# Side-chain replacements in a minibinder against a cyanobacterial PAS domain

The target was a PAS domain-containing protein from Cyanophyceae, and the binder was a helical miniprotein of 63 residues.

Target sequence: MSDSWTPGAVDALRQQHNLPFVRTDAQGKVVEFNDRFRLIYGWDDRLVGQTIGMILPESFRELHHAGFSRFKLTETSKLLDHPLELATICSNGAEIRSEHFIVAECSDSGGWSFAATLRPLEGPHAC

Starting design: MTLEEIRRLSREEIERLGSAAERPFGDHFAALYREWERNPDDEEVRRKLASFLQYYLAVFEPQ

Backbone model:
């Protein structure tokens, strides 16, 4: 009794090749990002395996950890499925105000994954 | 809660959120709030406070 194939929420975001895209595992560790994300925010492959919290201001790190802990308990979050404006940290430490759109997806084996597209909000820039 | 709704919160309501928050979140509210008191027209300070409150409420608000 399998459903017909449809793209999952993460795949839908990944297919938006013109937007910065990043994905994490269930613990918020970065597993992939696209070329647009690298171009705009300057991160390289050393971000893989690090907490996605590294792209948020340091003051948000504890809050980010709390968000994942609460998600584990409730499997819901009001951070998901709508635009969210956040200061976003480039690899060189610069901030770019950005609109995040975050989704979550549970695999058939029960593992959660999180993904976001980002949109810089002020003028053209790259880090 | 929307950013516009957060911008309409009173001083007392912000202080209540900070006092009820577990550390270090309460400490972060206090720091941002003091900076805002010193610089009430600074757009960056207002943006930081609003963004932190929106994120906090999205994590902890039960609705």
């Amino acid at each position: 009794m399998s459903d017909s194939w449809t793209p999952g929420a993460v795949d839908a975001l990944r297919q938006q090749h013109n937007l910065p895209f990043v994905r994490t595992d269930a613990q918020g560790k970065v597993v992939e990002f696209n070329d647009r994300f690298r171009l705009i925010y300057g991160w390289d492959d050393r971000l893989v395996g690090q907490t996605i919290g590294m792209i948020l201001p340091e003051s948000f790190r504890e809050l980010h950890h709390a968000g994942f802990s609460r998600f584990k308990l409730t499997e819901t979050s009001k951070l998901l499925d709508h635009p969210l404006e956040l200061a976003t940290i480039c690899s060189n430490g610069a901030e770019i105000r950005s609109e995040h759109f975050i989704v979550a997806e549970c695999s058939d084996s029960g593992g959660w994954s999180f993904a976001a597209t980002l949109r810089p909000l002020e003028g053209p820039h790259a880090c | 809660m929307t950013l516009e709704e957060i911008r309409r919160l009173s001083r007392e309501e912000i202080e209540r959120l900070g006092s009820a928050a577990e550390r270090p979140f309460g400490d972060h509210f206090a720091a941002l709030y003091r900076e805002w008191e010193r610089n009430p027209d600074d757009e960056e300070v207002r943006r930081k406070l609003a963004s932190f409150l929106q994120y906090y409420l999205a994590v902890f608000e039960p609705q």

All structures and effects described here came from computer prediction, not measurement.

The binder's third helix placed Pro24, Phe25 and His28 against a target helix bearing Ser59, Glu62 and Leu63. From the binder's fourth helix, Phe52, Tyr55, Tyr56 and Phe60 gathered around target Leu63, while Ser51 hydrogen-bonded to the backbone of target Glu85 in a neighboring strand. Binder Glu44 and Arg47 lay near like charges, target Glu95 and Arg97 respectively.

Each variant was compared with the working design, the best up to that point.

## Ser51 to Ala and Phe60 to Val

Replacing binder Ser51 with Ala and Phe60 with Val was computed to be unfavorable. Alanine lacked the hydroxyl that had bonded to the target's Glu85 backbone. Valine only grazed target Arg70, whereas the phenyl ring had also covered Leu63 and Ala66. Either loss could have been responsible, and neither replacement was kept.

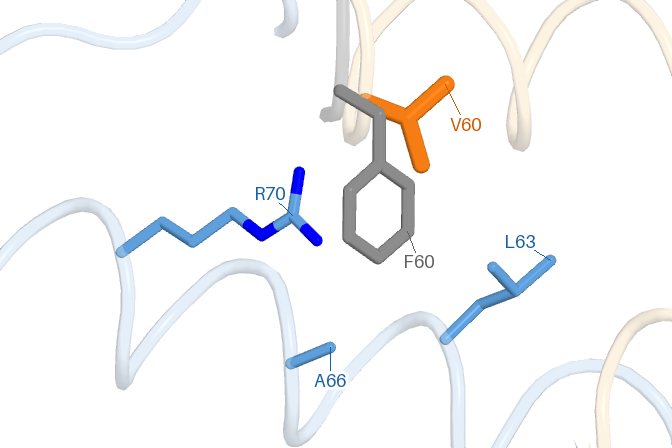
Binder Phe60 to Val beside Leu63, Ala66 and Arg70, with the old side chain gray, the new one orange and target residues blue. In every panel, a dashed line is a polar contact in that particular model; the text counts only contacts that most of the models share.

## Arg47 to Phe

Arg47 to Phe came out ahead in the prediction. The arginine had pressed a positive charge against target Arg97. Phenylalanine kept that contact and spread onto target Glu85, Leu86 and Ala87, while binder Glu44 gained a salt bridge to Arg97. Relieved repulsion and broader packing probably both helped. This became the working design.

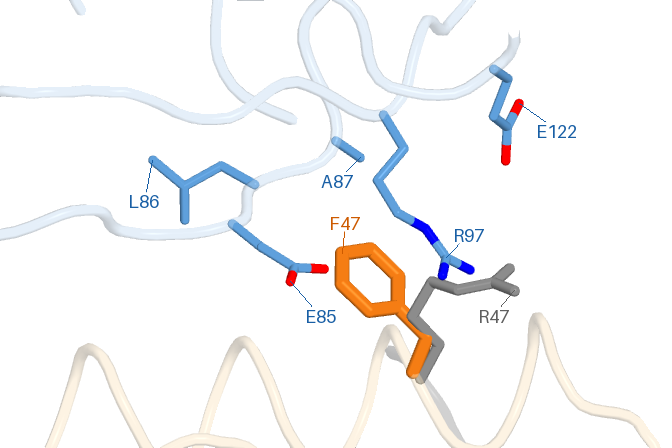
Arg47 to Phe, with target Glu85, Leu86, Ala87 and Arg97.

## Phe25 to Met

Phe25 to Met was predicted to be neutral. Both side chains rested on target Glu62 and Leu63, suggesting that this contact did not need an aromatic ring. The working design retained Phe25.

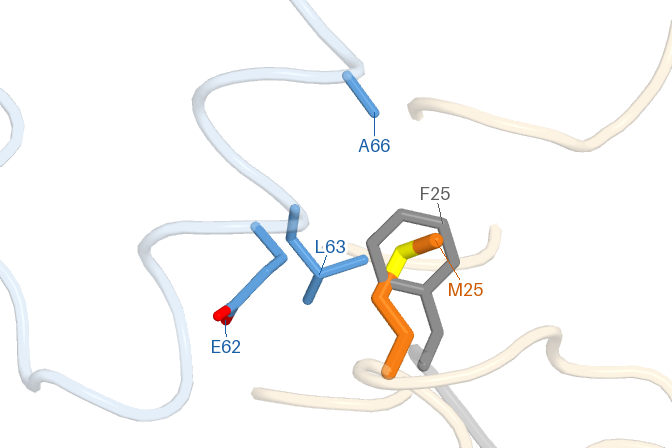
Phe25 to Met, with target Glu62, Leu63 and Ala66.

## Leu3 to Tyr and Tyr55 to Arg

The variant combining Leu3 to Tyr with Tyr55 to Arg underperformed severely in silico. It could not be placed reliably on the target, so its contacts were unknown. Leu3, in the first helix, had touched target Glu85, and Tyr55 had nestled among target Phe60, Leu63, His64, Leu79, Leu84 and Leu86. A charge in that largely nonpolar pocket was a plausible cause, though not an isolated one. Both were discarded.

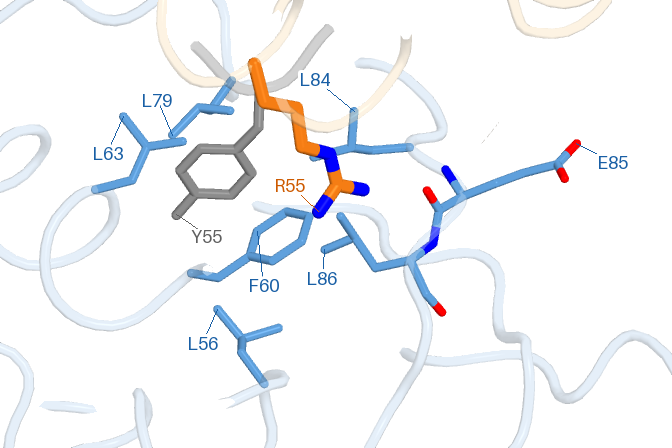
Tyr55 to Arg, with the variant laid onto the earlier design's pose near target Phe60, Leu63, Leu79, Leu84 and Leu86.

## His28 to Glu

His28 to Glu came out behind in the prediction. Histidine had hydrogen-bonded to target Glu62. Glutamate touched target Ser59 but brought a negative charge near Glu62, and binder Pro24 lost its contact there. Trading a hydrogen bond for repulsion likely hurt in this setting, and His28 stayed.

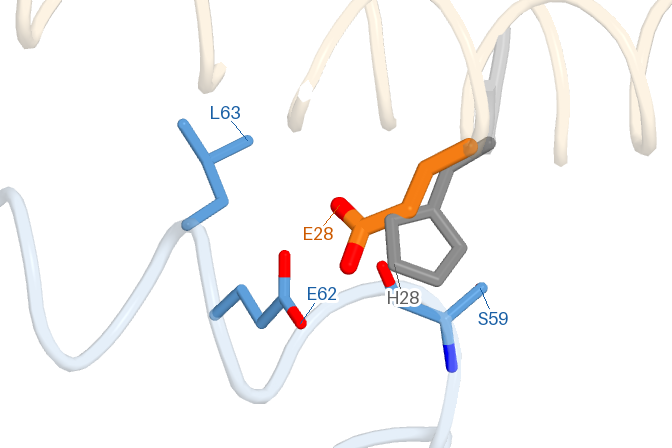
His28 to Glu, with target Ser59, Glu62 and Leu63.

## Phe47 to Ile

Phe47 to Ile was predicted to be strongly deleterious. Isoleucine still met target Arg97 but no longer covered Glu85, Leu86 or Ala87, and binder Glu44 lost its salt bridge. Being hydrophobic was apparently not enough here, so Phe47 remained.

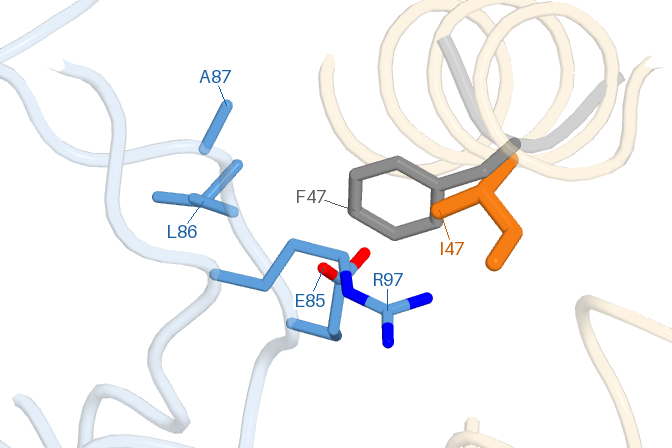
Phe47 to Ile, with target Glu85, Leu86, Ala87 and Arg97.

## Leu3 to Arg and Phe47 to Arg

Leu3 to Arg together with Phe47 to Arg fell far behind in the prediction. Arg3 formed a salt bridge with target Glu85, but Arg47 again faced target Arg97 and gave up the ring's wider packing. The reversion at 47 probably contributed, since arginine had already fared worse than phenylalanine there. Neither was adopted.

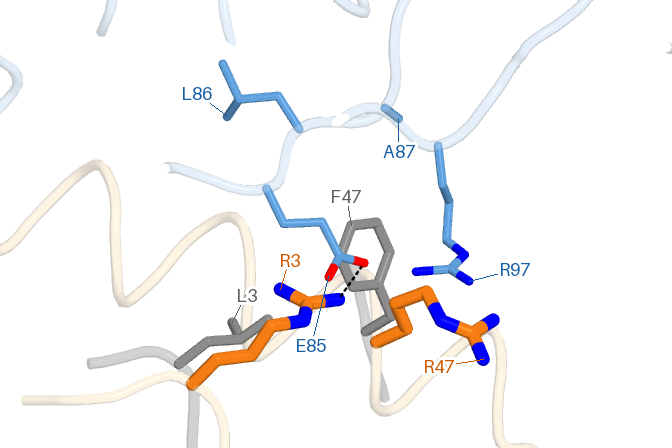
Phe47 to Arg and Leu3 to Arg, with target Glu85, Leu86, Ala87 and Arg97.

## Phe52 to Ile

Phe52 to Ile was predicted to be harmful and was dropped. Isoleucine kept the contacts with target Phe60 and Leu63 and added Ser59, although binder His28 lost its hydrogen bond to target Glu62. The contacts did not clearly explain the result; perhaps a flat ring fitted better.

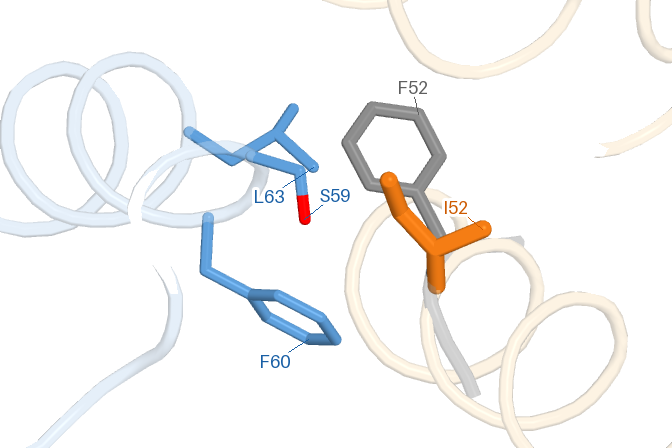
Phe52 to Ile, with target Ser59, Phe60 and Leu63.

## Tyr55 to Leu

Tyr55 to Leu was computed to be highly unfavorable. Leucine reached only target Leu63 and Leu79, letting go of Phe60, His64, Leu84 and Leu86, and binder Ser51 lost its hydrogen bond. This single replacement suggested that the pocket needed the size and shape of a large ring. Tyr55 was retained.

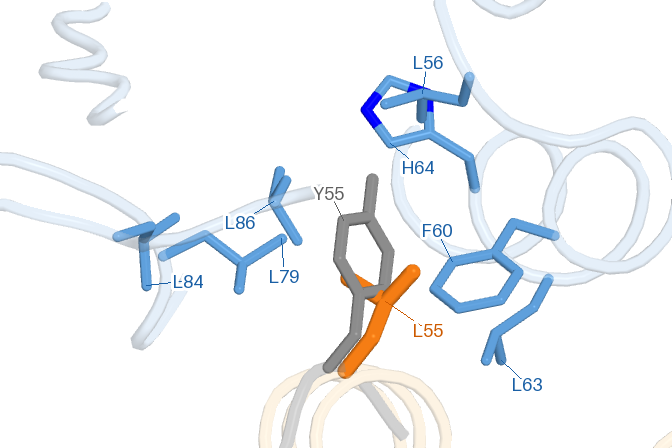
Tyr55 to Leu, with target Phe60, Leu63, His64, Leu79, Leu84 and Leu86.

## Glu44 to Tyr

Glu44 to Tyr was predicted to be harmless but brought no gain. Glutamate had paired with target Arg97 while sitting near the acidic Glu95 and Glu122. Tyrosine gave up both attraction and repulsion and hydrogen-bonded to Glu95, perhaps an even trade. Glu44 stayed.

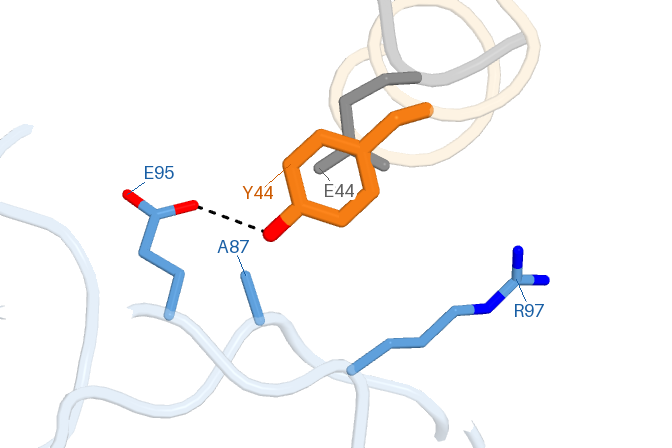
Glu44 to Tyr, with target Ala87, Glu95 and Arg97.

## Lys48 to Gly and Gln63 to Phe

With Lys48 to Gly and Gln63 to Phe, the binder underperformed in silico. Lys48 had formed a salt bridge with target Glu95, while the terminal Gln63 had only brushed target Thr76 and Lys78. Neither new residue made a lasting contact. The lost bridge, or glycine's tendency to loosen helices, may have mattered, and the pair was rejected.

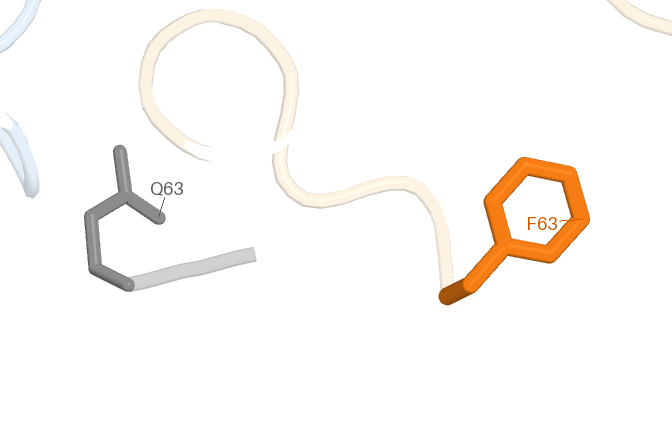
Gln63 to Phe, with the old binder laid onto the new pose and no target residue near enough to draw.

## Phe47 to Ile and Lys48 to Gln

Pairing Phe47 to Ile with Lys48 to Gln was predicted to be very harmful. Ile47 scarcely reached target Arg97, and the uncharged Gln48 lost the salt bridge to target Glu95. Because Ile47 alone had already caused a large setback, the glutamine's share was unclear. Neither was kept.

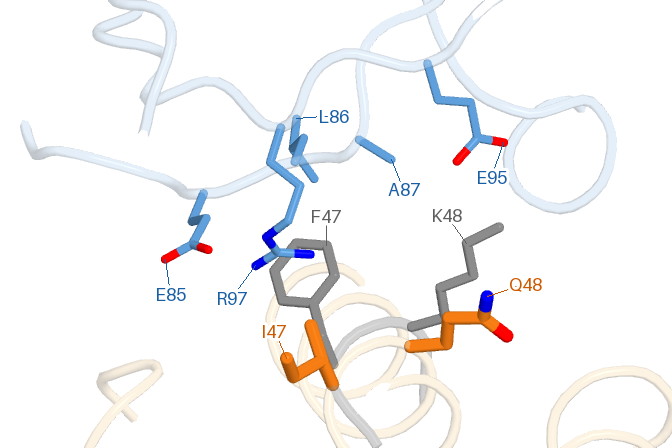
Phe47 to Ile and Lys48 to Gln, with target Glu85, Leu86, Ala87, Glu95 and Arg97.

## Glu43 to Asp and Phe47 to Tyr

Glu43 to Asp plus Phe47 to Tyr was computed to be unfavorable. Asp43 lost a faint contact with target Arg97. Tyr47 lay against target Glu85 and Arg97 but missed Leu86 and Ala87, and hydrogen bonds from binder His28 and Ser51 disappeared. The added hydroxyl may have shifted the ring, though its effect was not isolated. The working design was unchanged.

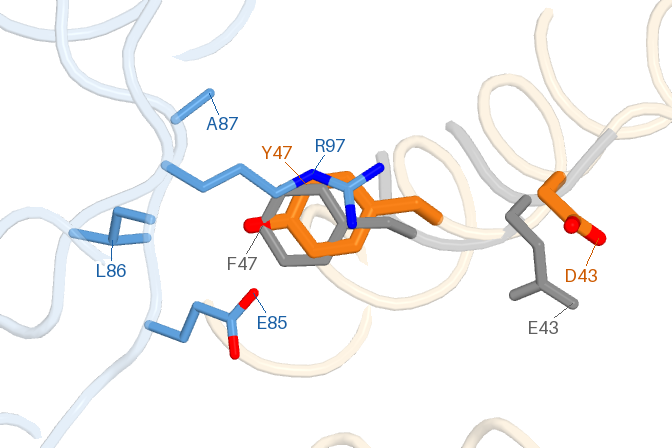
Phe47 to Tyr and Glu43 to Asp, with target Glu85, Leu86, Ala87 and Arg97.

## Phe25 to His and Gln54 to Trp

The combination of Phe25 to His and Gln54 to Trp came out behind in the prediction. His25 still touched target Glu62 and Leu63, and Trp54 added target Leu79 and His82 to the glutamine's contact with Leu84. However, binder Leu3 and Ser51 lost their hold on target Glu85. A more polar ring at 25 or crowding at 54 could have been the cause, and both were set aside.

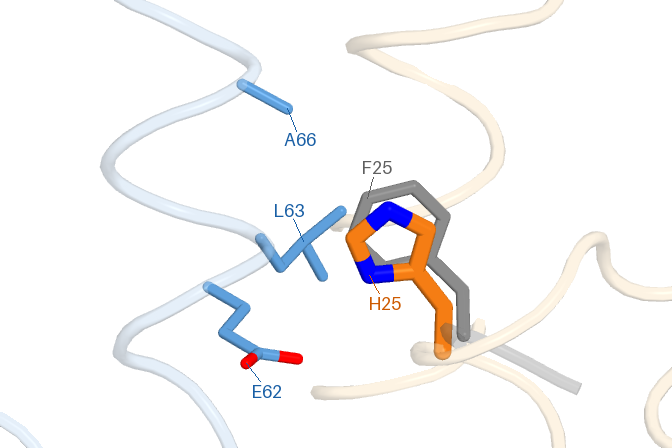
Phe25 to His, with target Glu62, Leu63 and Ala66.

## Glu44 to Pro

Glu44 to Pro was predicted to be deleterious and was not kept. Proline made only a glancing contact with target Arg97, and binder Ser51 lost its hydrogen bond. Since tyrosine had given up the same salt bridge without cost, the likelier reasons were proline's constraint on the helix or its lack of a compensating bond.

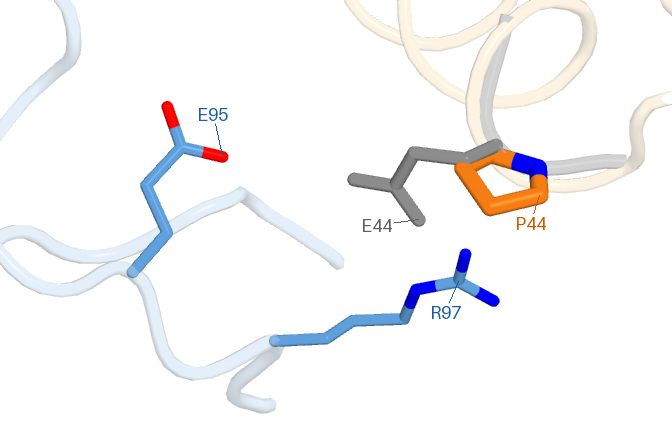
Glu44 to Pro, with target Glu95 and Arg97.

## Phe25 to Ile and Phe47 to Glu

The variant carrying Phe25 to Ile and Phe47 to Glu outperformed the working design in silico. Ile25 preserved the packing on target Glu62 and Leu63. Glu47, despite lying near target Glu85, took over the salt bridge to Arg97 from binder Glu44. Binder Arg7 also paired with Glu85, and Ser51 gained a hydrogen bond to Arg97. This polar network may have more than repaid the ring's packing, but neither replacement was tested alone. Both were carried forward.

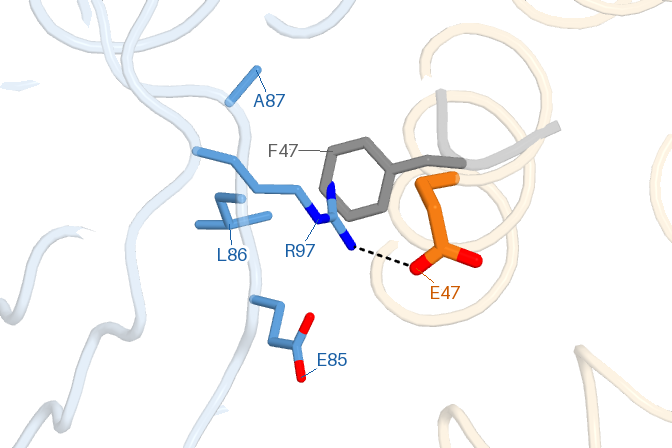
Phe47 to Glu, with target Glu85, Leu86, Ala87 and Arg97.

## His28 to Glu alongside Ile25 and Glu47

In the new working design, His28 to Glu was predicted to be beneficial. Histidine had touched target Ser59 and bonded to Glu62. Glutamate now packed against target Ser59, Phe60 and Glu62 and hydrogen-bonded to the backbone of Arg61, Glu62 and Leu63. Backbone NH groups near the start of a helix are good partners for a carboxylate. The same replacement had underperformed earlier, so Ile25, Glu47 or both presumably allowed a different fit. It was kept.

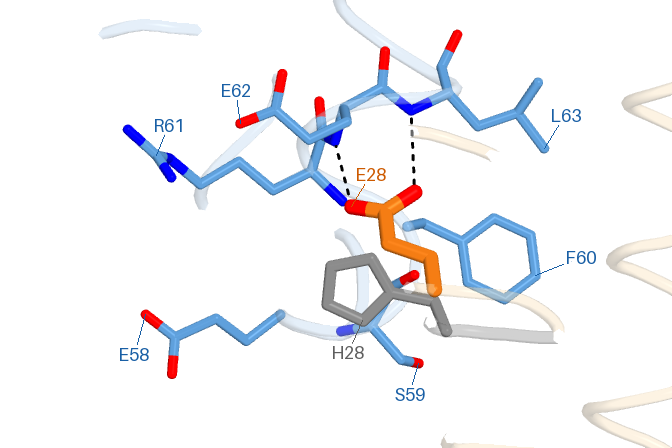
His28 to Glu, with target Ser59, Phe60, Arg61, Glu62 and Leu63.

## The resulting design

The best design carried Phe25 to Ile, His28 to Glu and Arg47 to Glu. It came out far ahead of the start, with a confidently predicted interface.

Final design: MTLEEIRRLSREEIERLGSAAERPIGDEFAALYREWERNPDDEEVREKLASFLQYYLAVFEPQ

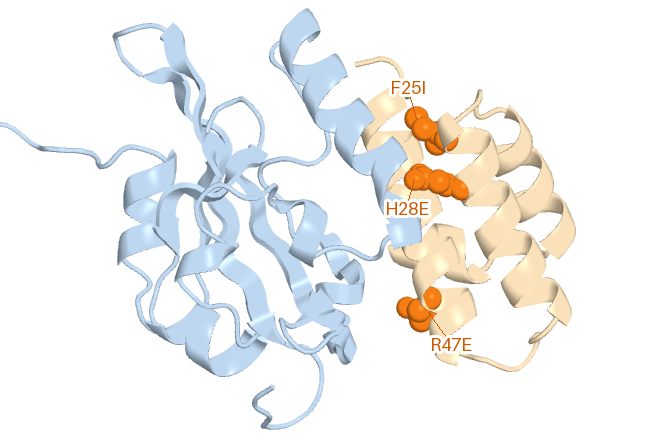
The final complex, with the target pale blue, the binder pale orange and side chains that differ from the start as orange spheres.

## What this target wants from a binder

The predictions favored an aromatic core, with binder Tyr55 filling the pocket between the target's helix and strand and Phe52 against target Phe60 and Leu63. Aliphatic replacements were unfavorable at both positions, especially 55. Position 25 was more permissive, accommodating Phe, Met or, in combination, Ile.

Facing target Arg97, binder position 47 did well with a broadly packing Phe, and better with Glu when accompanied by Ile25. Arg and Ile were the residues to avoid. Glu28 was favored only in the background where it reached the target's helix backbone.

On weaker evidence from paired replacements, the predictions supported keeping binder Lys48 for target Glu95, Ser51 for the Glu85 backbone and Phe60 for Ala66 and Arg70. Position 44 tolerated Glu or Tyr, but proline there was disfavored.